# Side-chain swaps in a nanobody against SirA

The target is the sporulation inhibitor of replication protein SirA from *Priestia koreensis*.

Target sequence: MMRKYDIYLIEKEVANHYYQRAGLIFQLFKDFQQPSHIQYDELKKQVEYITKPLPIEELEDAIESAFLHTTAFFKGEKQYKLSILKTQSRARIKMYDRLISLEGIGGVDAETAFFEVLRKLNPYFLAMDFTKEQYGWLTPIKTKKFI

Starting nanobody (VHH), numbered sequentially along the chain: DVQLVESGGGLVQAGGSLRLSCAASGFTFDDYDMYWGRQAPGKGREWVSGINFDGFFTAYASSVKGRFTISRDNAKNTLYLQMNNLKPEDTALYYCVKGPPRSLLPRLSLSGMNYWGQGTQVTVSS

A model of the two together, with the target as the first chain:
């Protein structure tokens, strides 16, 4: 019913080298989802080593610029909601230091609109759905299953 | 049958260098992360260095960082440890260790690793 995506900005050299093997990156983040993991502190350092802090101001500017004329777009503190009535699609995006949390309900058009904004900003965003064990780069060529 | 055969140890003066090799067979070498461990007299086994399956990521114990370099040649099924600026406290039996199936980054410990070579002795005189 609800779709949830964790999106990280991967270091350029890591993303380029492991582009075809993103499953290895996914497994690191999957293990990192378990705060009780015996090696959790090591996993946290590894995640910080292979990711970049989000460019929050640039992200906020891009999102707001993309949807400024949309009546079903709502701005909060580092958080946005978008509704598209045509396909009964709703999405919410939240931004943290290194993590973008994106949730979708109903049709997929609202979260797809957020994905389009993100992929235009940077090719190295990796989106991960831990419930369905799916992952993909937000670029159209490299993330066809995701888009 | 997994086989790990270390070589390149010996007696060397402090400040000197040695290059250890580990010939691996009996498994698909580039499917696994690999490690060097060591055991000094009267001490337990110590993690020294790790390298992931394709060599892109490496990790080192703080005591050897900047002095030791781990590498692998997947075409030759060989793991290496270049040891520079050797110190008496580096004196130990050095082991090649086959890690678990490949991951993104190598582990920072040898815990739970079951495949060890017989070791090669490194003795650093003062």
């Amino acid at each position: 019913m609800m779709r949830k995506y964790d999106i990280y900005l991967i270091e350029k050299e890591v993303a380029n080298h492991y582009y075809q093997r993103a499953g290895l990156i996914f497994q690191l983040f999957k293990d990192f989802q378990q705060p009780s993991h015996i090696q959790y502190d090591e996993l946290k350092k590894q995640v910080e080593y292979i990711t970049k802090p989000l460019p929050i101001e640039e992200l906020e500017d891009a999102i707001e610029s993309a949807f400024l004329h949309t009546t079903a777009f709502f701005k909060g503190e580092k958080q946005y909601k978008l509704s598209i009535l045509k396909t009964q699609s709703r999405a919410r995006i939240k931004m943290y230091d290194r993590l973008i949390s994106l949730e979708g309900i109903g049709g997929v058009d609202a979260e797809t609109a957020f994905f389009e904004v993100l992929r235009k900003l940077n090719p190295y965003f990796l989106a991960m759905d831990f419930t369905k064990e799916q992952y993909g780069w937000l670029t159209p060529i490299k993330t066809k299953k995701f888009i | 049958d997994v086989q790990l055969v270390e070589s390149g140890g010996g007696l060397v003066q402090a400040g000197g260098s040695l290059r250890l090799s580990c010939a691996a067979s009996g498994f698909t070498f580039d499917d696994y992360d690999m490690y060097w461990g060591r055991q000094a007299p009267g001490k337990g086994r110590e993690w020294v260095s790790g390298i992931n399956f394709d060599g892109f990521f490496t990790a080192y114990a703080s005591s050897v960082k900047g002095r030791f370099t781990i590498s692998r040649d997947n075409a030759k099924n060989t793991l290496y440890l270049q040891m520079n600026n050797l110190k008496p406290e580096d004196t130990a039996l050095y082991y090649c260790v086959k890690g678990p199936p490949r991951s993104l980054l190598p582990r920072l410990s040898l815990s739970g690793m079951n495949y060890w070579g017989q070791g090669t002795q490194v003795t650093v005189s003062s």

All structures and effects on binding described here come from modeling and have not been tested by experiment.

## Phe56 to Met

Replacing Phe56 in the nanobody's CDR2 with Met sharply reduces predicted binding. The phenyl ring lies against Glu13, Val14, His17 and Tyr18 on a target helix. Met still reaches the others but loses Val14, and the binder's Leu104 loses contact with target Leu24. A thin, flexible chain probably covers this patch less well than a flat ring. The starting design remains the baseline.

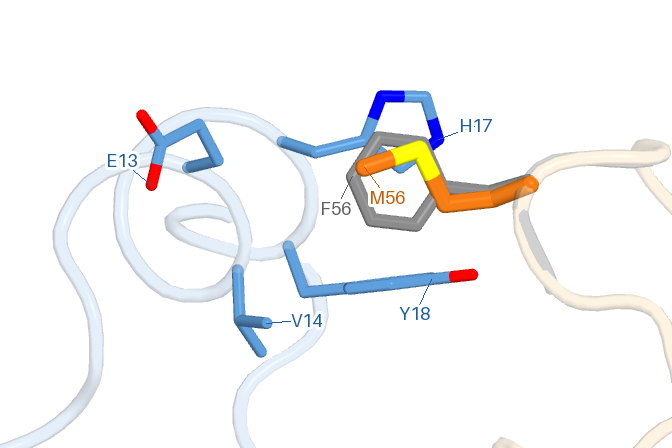
Phe56 to Met beside target Glu13, Val14, His17 and Tyr18, with the old side chain in gray, the new one in orange and target residues in blue. Throughout, dashed lines are the polar contacts of just the one model drawn; a bond that most other predictions lack is treated as absent in the text.

## Asp54 to Gln and Phe56 to Thr

With Asp54 changed to Gln and Phe56 to Thr, predicted affinity falls steeply. In the baseline, Asp54 hydrogen-bonds to target His17 and Tyr18 and rests against the tyrosine. The candidate cannot be placed reliably, so its contacts are unknown. Losing either the carboxylate or the neighboring ring could be responsible, and neither swap is kept.

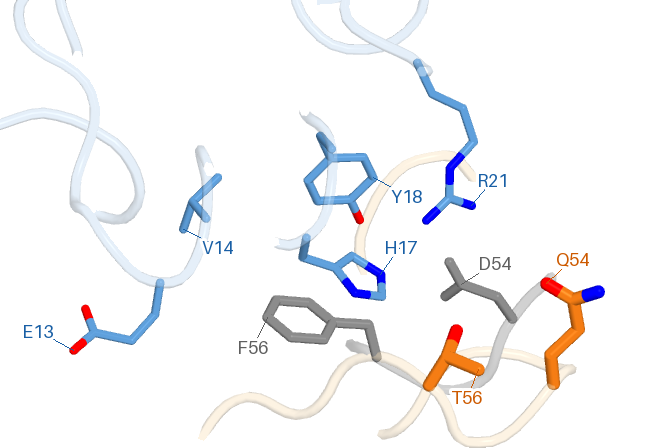
Asp54 to Gln and Phe56 to Thr, with target Glu13, Val14, His17, Tyr18 and Arg21.

## Ser103 to Lys, Arg107 to Ser and Leu108 to Ser

Swapping Ser103 to Lys, Arg107 to Ser and Leu108 to Ser in CDR3 is predicted to improve binding. Position 103 trades a glancing contact with target Leu24 for one with Gln39, while Ser107, like Arg, only brushes Gln39 and Glu42. Ser108 keeps the backbone hydrogen bond to Glu42 without the leucine's side-chain contact, and the binder's Leu105 now reaches target Ile50.

Smaller side chains may let the loop settle, but the contacts do not single out a cause. All three swaps enter the baseline.

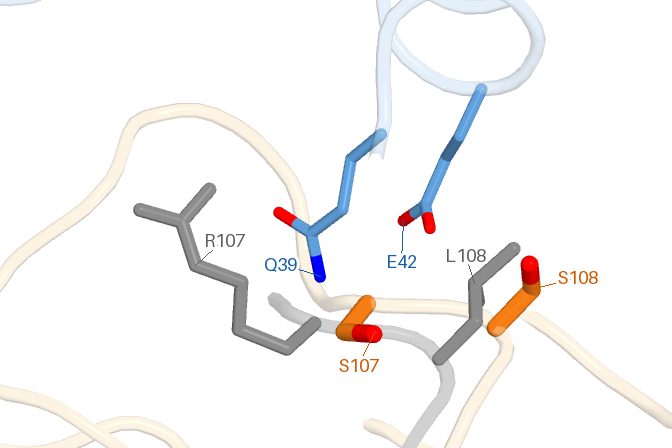
Arg107 to Ser and Leu108 to Ser near target Gln39 and Glu42.

## Phe53 to Ile, Leu104 to Lys and Leu105 to Arg

The candidate combining Phe53 to Ile, Leu104 to Lys and Leu105 to Arg is predicted to bind far more weakly. In the baseline, Phe53 meets target Tyr18, Arg21 and Leu24. Leu104 nestles among Tyr18, Leu24, Ile25 and Ile50, and Leu105 lies along Gln46, Tyr49 and Ile50.

No dependable binding geometry emerges after the swaps. Burying charges on this largely nonpolar surface is probably costly, though the missing ring may also matter. The baseline stands.

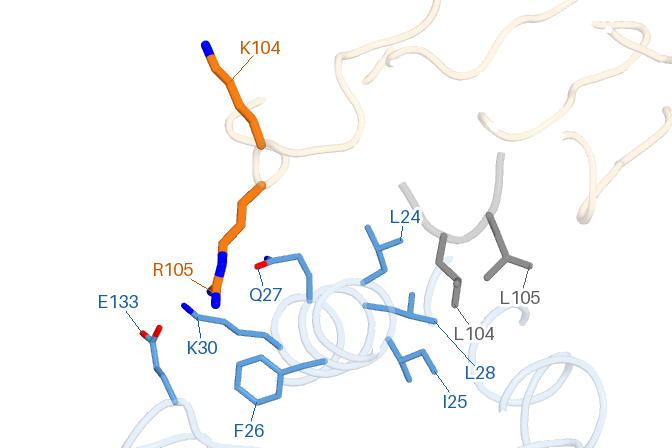
Leu104 to Lys and Leu105 to Arg, overlaid on the earlier design's pose, with target residues including Leu24, Ile25, Gln27 and Leu28.

## Asp33 to Asn and Arg102 to Gln

Predicted affinity rises when Asp33 becomes Asn and Arg102 becomes Gln. Position 33, in CDR1, has no persistent contact with the target in either form. Arg102 in CDR3 places a positive charge near the target's loop residue Arg21, whereas neutral Gln hydrogen-bonds to it. The binder's Leu104 loses its contact with target Ile50.

Exchanging repulsion for a hydrogen bond is a plausible explanation, although an indirect contribution from Asn33 cannot be excluded. Both swaps are carried forward.

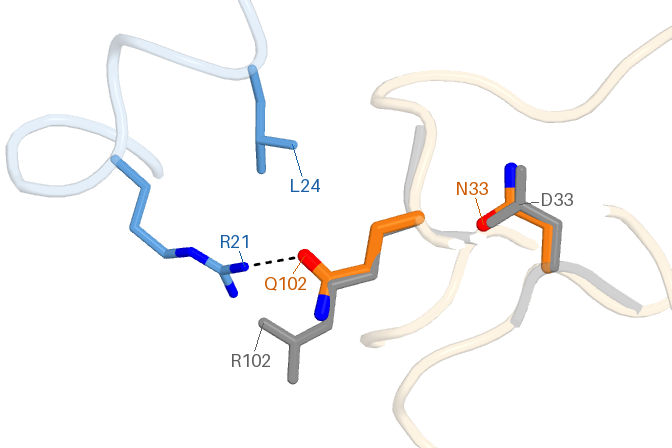
Arg102 to Gln and Asp33 to Asn, shown with target Arg21 and Leu24.

## Asn52 to Ile

The predicted effect of Asn52 to Ile in CDR2 is positive. Asn hydrogen-bonds to target Tyr18, which Ile only grazes. Elsewhere, the binder's Leu104 gains a backbone hydrogen bond to target Gln46, and Leu105 gains contact with Gln39 and Glu42. In CDR2, Phe53 loses contact with target Arg21, Phe56 with Glu13, and Phe57 with Tyr18.

The benefit therefore appears indirect, perhaps a small adjustment that seats CDR3 better. Ile52 joins the baseline.

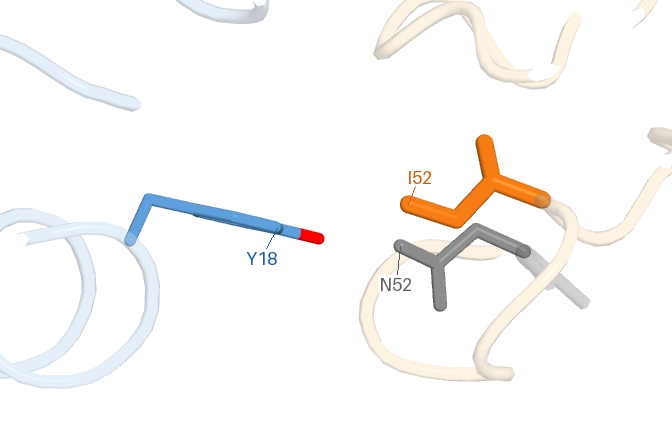
Asn52 to Ile next to target Tyr18.

## Ile52 to Val

Shortening Ile52 to Val leaves predicted binding essentially unchanged. Both residues make only light contact with target Tyr18, and the binder's Phe57 regains its contact with that ring. Either branched, nonpolar side chain seems adequate here. The baseline retains Ile.

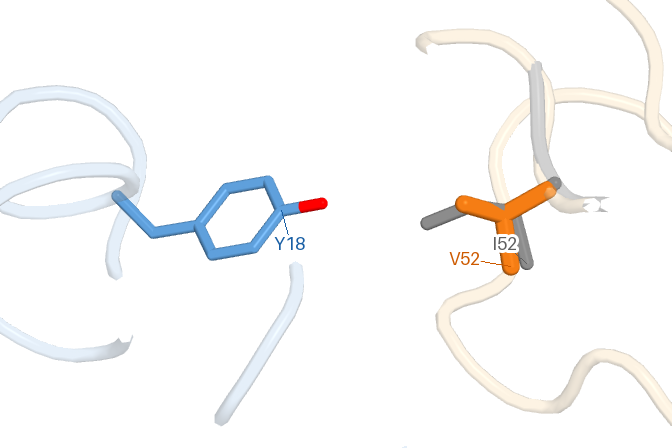
Ile52 to Val next to target Tyr18.

## Ser109 to Arg

Ser109 to Arg in CDR3 has little effect on predicted affinity. Ser skims the target's loop residues Ile38 and Gln39, while Arg forms a salt bridge with Glu42. At the edge of the interface, the costs of shedding water and ordering a long side chain may offset the attraction. The swap is not adopted.

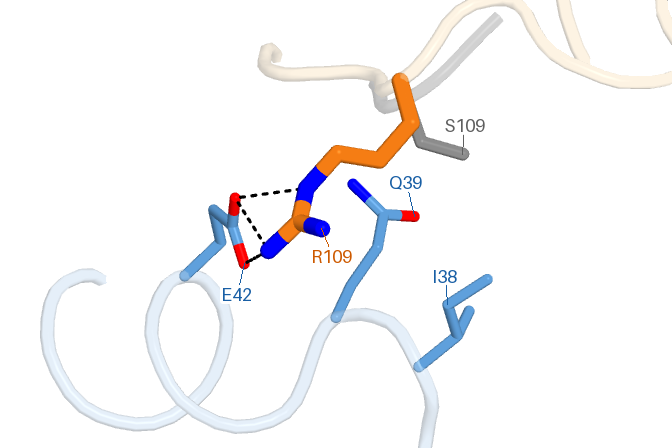
Ser109 to Arg with target Ile38, Gln39 and Glu42.

## Asp54 to Ser, Phe56 to Met and Leu105 to Met

Together, Asp54 to Ser, Phe56 to Met and Leu105 to Met are predicted to impair binding severely. The baseline uses Asp54 and Phe56 to engage the target helix bearing His17 and Tyr18, and Leu105 to cover Gln39, Glu42, Leu43 and Gln46. The candidate's position on the target is too uncertain to assign contacts.

Met56 is unfavorable by itself in the starting design and could account for the loss, so little can be inferred about the other swaps. None is retained.

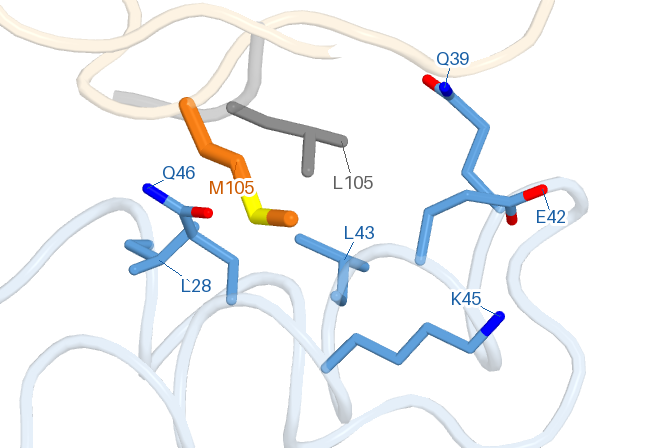
Leu105 to Met, superimposed on the earlier design's pose, with target residues including Gln39, Glu42, Leu43 and Gln46.

## Ser109 to Asn and Ser111 to Glu

Changing Ser109 to Asn and Ser111 to Glu gives about the same predicted binding. Asn109 stays at the fringe of target Ile38 and Gln39, and position 111 makes no lasting contact before or after. This stretch of CDR3 appears tolerant of polar swaps, and the baseline keeps both serines.

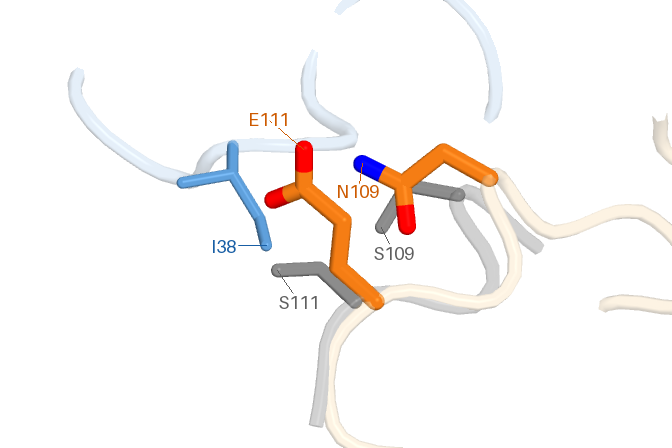
Ser109 to Asn and Ser111 to Glu, shown with target Ile38.

## Phe53 to Tyr, Asp54 to Glu and Leu105 to Phe

Predicted binding is greatly reduced by the combination of Phe53 to Tyr, Asp54 to Glu and Leu105 to Phe. Glu54 preserves the hydrogen bonds to target His17 and Tyr18, and Phe105 meets the same residues as Leu, but Tyr53 has only marginal contact with Leu24.

The binder's Phe57 gains contact with target Tyr18. However, Gln102 loses its hydrogen bond to Arg21, and Ser107 loses the backbone hydrogen bond it makes to Gln39 in the baseline. Each swap adds bulk, so together they may disturb a close fit despite their conservative chemistry. The candidate is set aside.

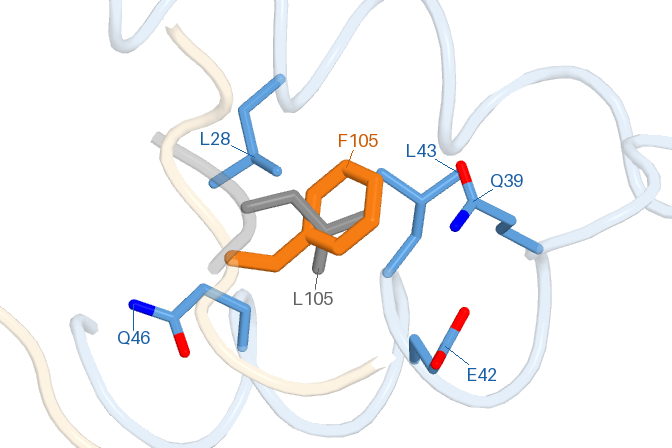
Leu105 to Phe among target Leu28, Gln39, Glu42, Leu43 and Gln46.

## Phe56 to Thr, Phe57 to Leu and Ser109 to Lys

A large fall in predicted affinity follows Phe56 to Thr, Phe57 to Leu and Ser109 to Lys. In the baseline, Phe56 covers target Val14, His17 and Tyr18, while Phe57 spans Val14, Tyr49 and Ile50. Modeling yields no trustworthy placement for the candidate.

Because position 109 tolerates Arg, removal of the rings is a likelier cause than the added Lys. The baseline is kept.

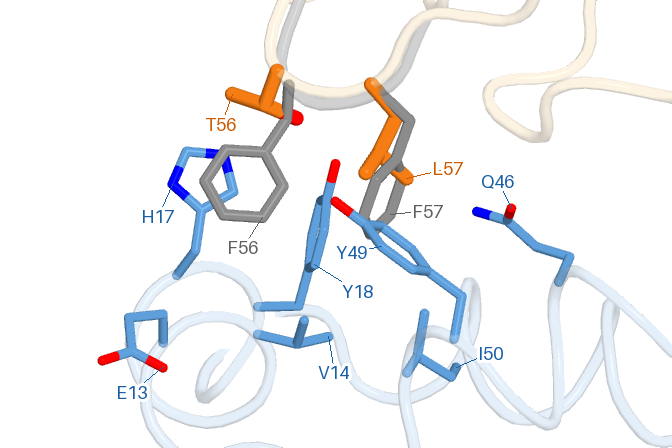
Phe56 to Thr and Phe57 to Leu, overlaid on the earlier design's pose, with target residues including Val14, His17, Tyr18, Tyr49 and Ile50.

## Ser107 to Lys

With Lys in place of Ser107, the nanobody is predicted to bind much more weakly. The backbone hydrogen bond to target Gln39 gives way to a slight contact, and a new hydrogen bond from the binder's Ser108 to target Glu42 does not compensate. A long side chain may keep this part of the loop from approaching closely, consistent with the weak contact made by the original Arg107. Ser stays in the baseline.

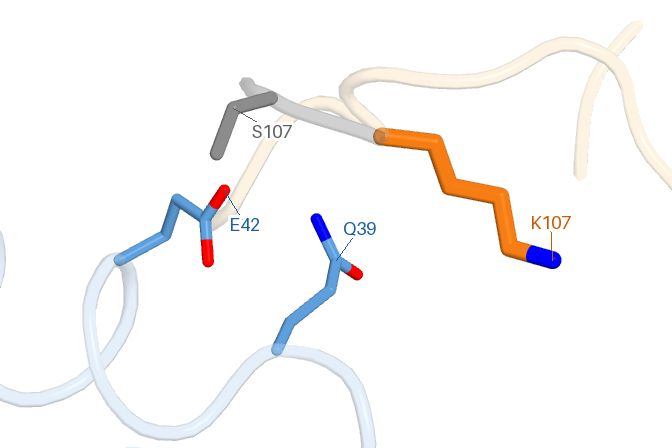
Ser107 to Lys near target Gln39 and Glu42.

## Phe53 to Met and Ser107 to Glu

For Phe53 to Met paired with Ser107 to Glu, the predicted effect is strongly negative. Phe53 normally rests on target Leu24 and the Ser107 backbone bonds to Gln39, but no reliable complex is obtained for this candidate. Glu107 would put a long, acidic side chain near target Glu42, and Met53 may replace the ring poorly. Their effects cannot be separated, and both are dropped.

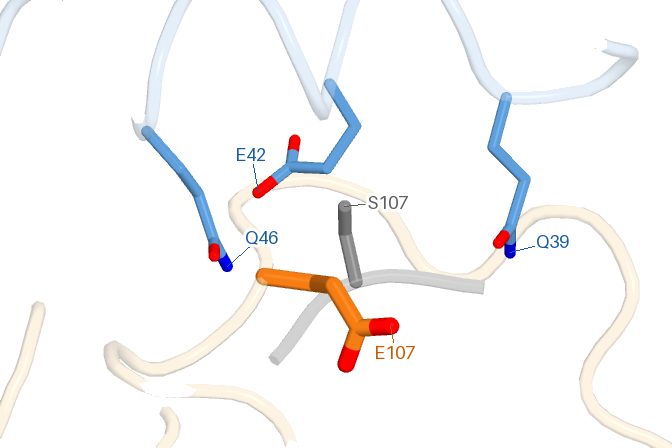
Ser107 to Glu with target Gln39, Glu42 and Gln46.

## Ile52 to Ser, Phe57 to Tyr and Gln102 to Pro

The set of Ile52 to Ser, Phe57 to Tyr and Gln102 to Pro markedly reduces predicted binding. The nanobody shifts on the target, and neither Ser52 nor Pro102 holds a stable contact, so the hydrogen bond to Arg21 disappears. Tyr57 keeps target Tyr49 and gains Tyr18 but leaves Val14 and Ile50.

The binder's Lys103 exchanges its baseline salt bridge with target Asp31 for a hydrogen bond to Gln39. Phe56 loses target Val14, Leu104 loses Leu24 while gaining Ile50, and the Leu105 backbone bonds to Gln46. Proline's rigidity or the added polarity in CDR2 could drive this rearrangement. The baseline is not replaced.

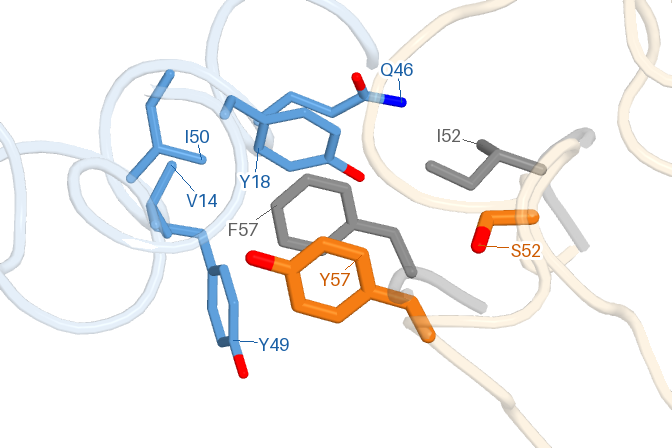
Ile52 to Ser and Phe57 to Tyr with target Val14, Tyr18, Gln46, Tyr49 and Ile50.

## Final design

The best design overall carries Asp33 to Asn, Asn52 to Ile, Arg102 to Gln, Ser103 to Lys, Arg107 to Ser and Leu108 to Ser. It is predicted to bind far more tightly than the starting nanobody, and its interface is modeled with confidence.

Final sequence: DVQLVESGGGLVQAGGSLRLSCAASGFTFDDYNMYWGRQAPGKGREWVSGIIFDGFFTAYASSVKGRFTISRDNAKNTLYLQMNNLKPEDTALYYCVKGPPQKLLPSSSLSGMNYWGQGTQVTVSS

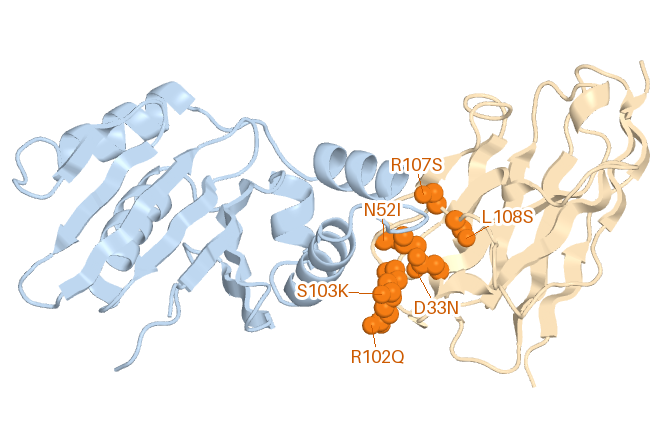
The final complex, with the target in pale blue, the nanobody in pale orange and side chains that differ from the start as orange spheres.

## What the predictions favor against SirA

In CDR2, the predictions favor Phe53 against target Leu24, Phe56 over Val14, His17 and Tyr18, and Phe57 against Val14, Tyr49 and Ile50. Only Phe56 is probed alone, so the case for its ring is the clearest. Asp54 supplies hydrogen bonds to target His17 and Tyr18, and position 52 suits a branched, nonpolar residue.

In CDR3, the favored arrangement places Leu104 among target Tyr18, Leu24 and Ile25, with its backbone bonded to Gln46, and Leu105 along Gln39, Glu42, Leu43 and Gln46. Around them, neutral Gln102 bonds to target Arg21, Lys103 pairs with Asp31, and the backbone of small Ser107 bonds to Gln39. The polar swaps tried at binder positions 109 and 111 offer little predicted gain.

The models argue against removing the CDR2 rings or placing a long, charged side chain at position 107. On evidence from combined swaps, they also disfavor charges at 104 and 105, a positive residue facing target Arg21, and enlarging several interface residues at once.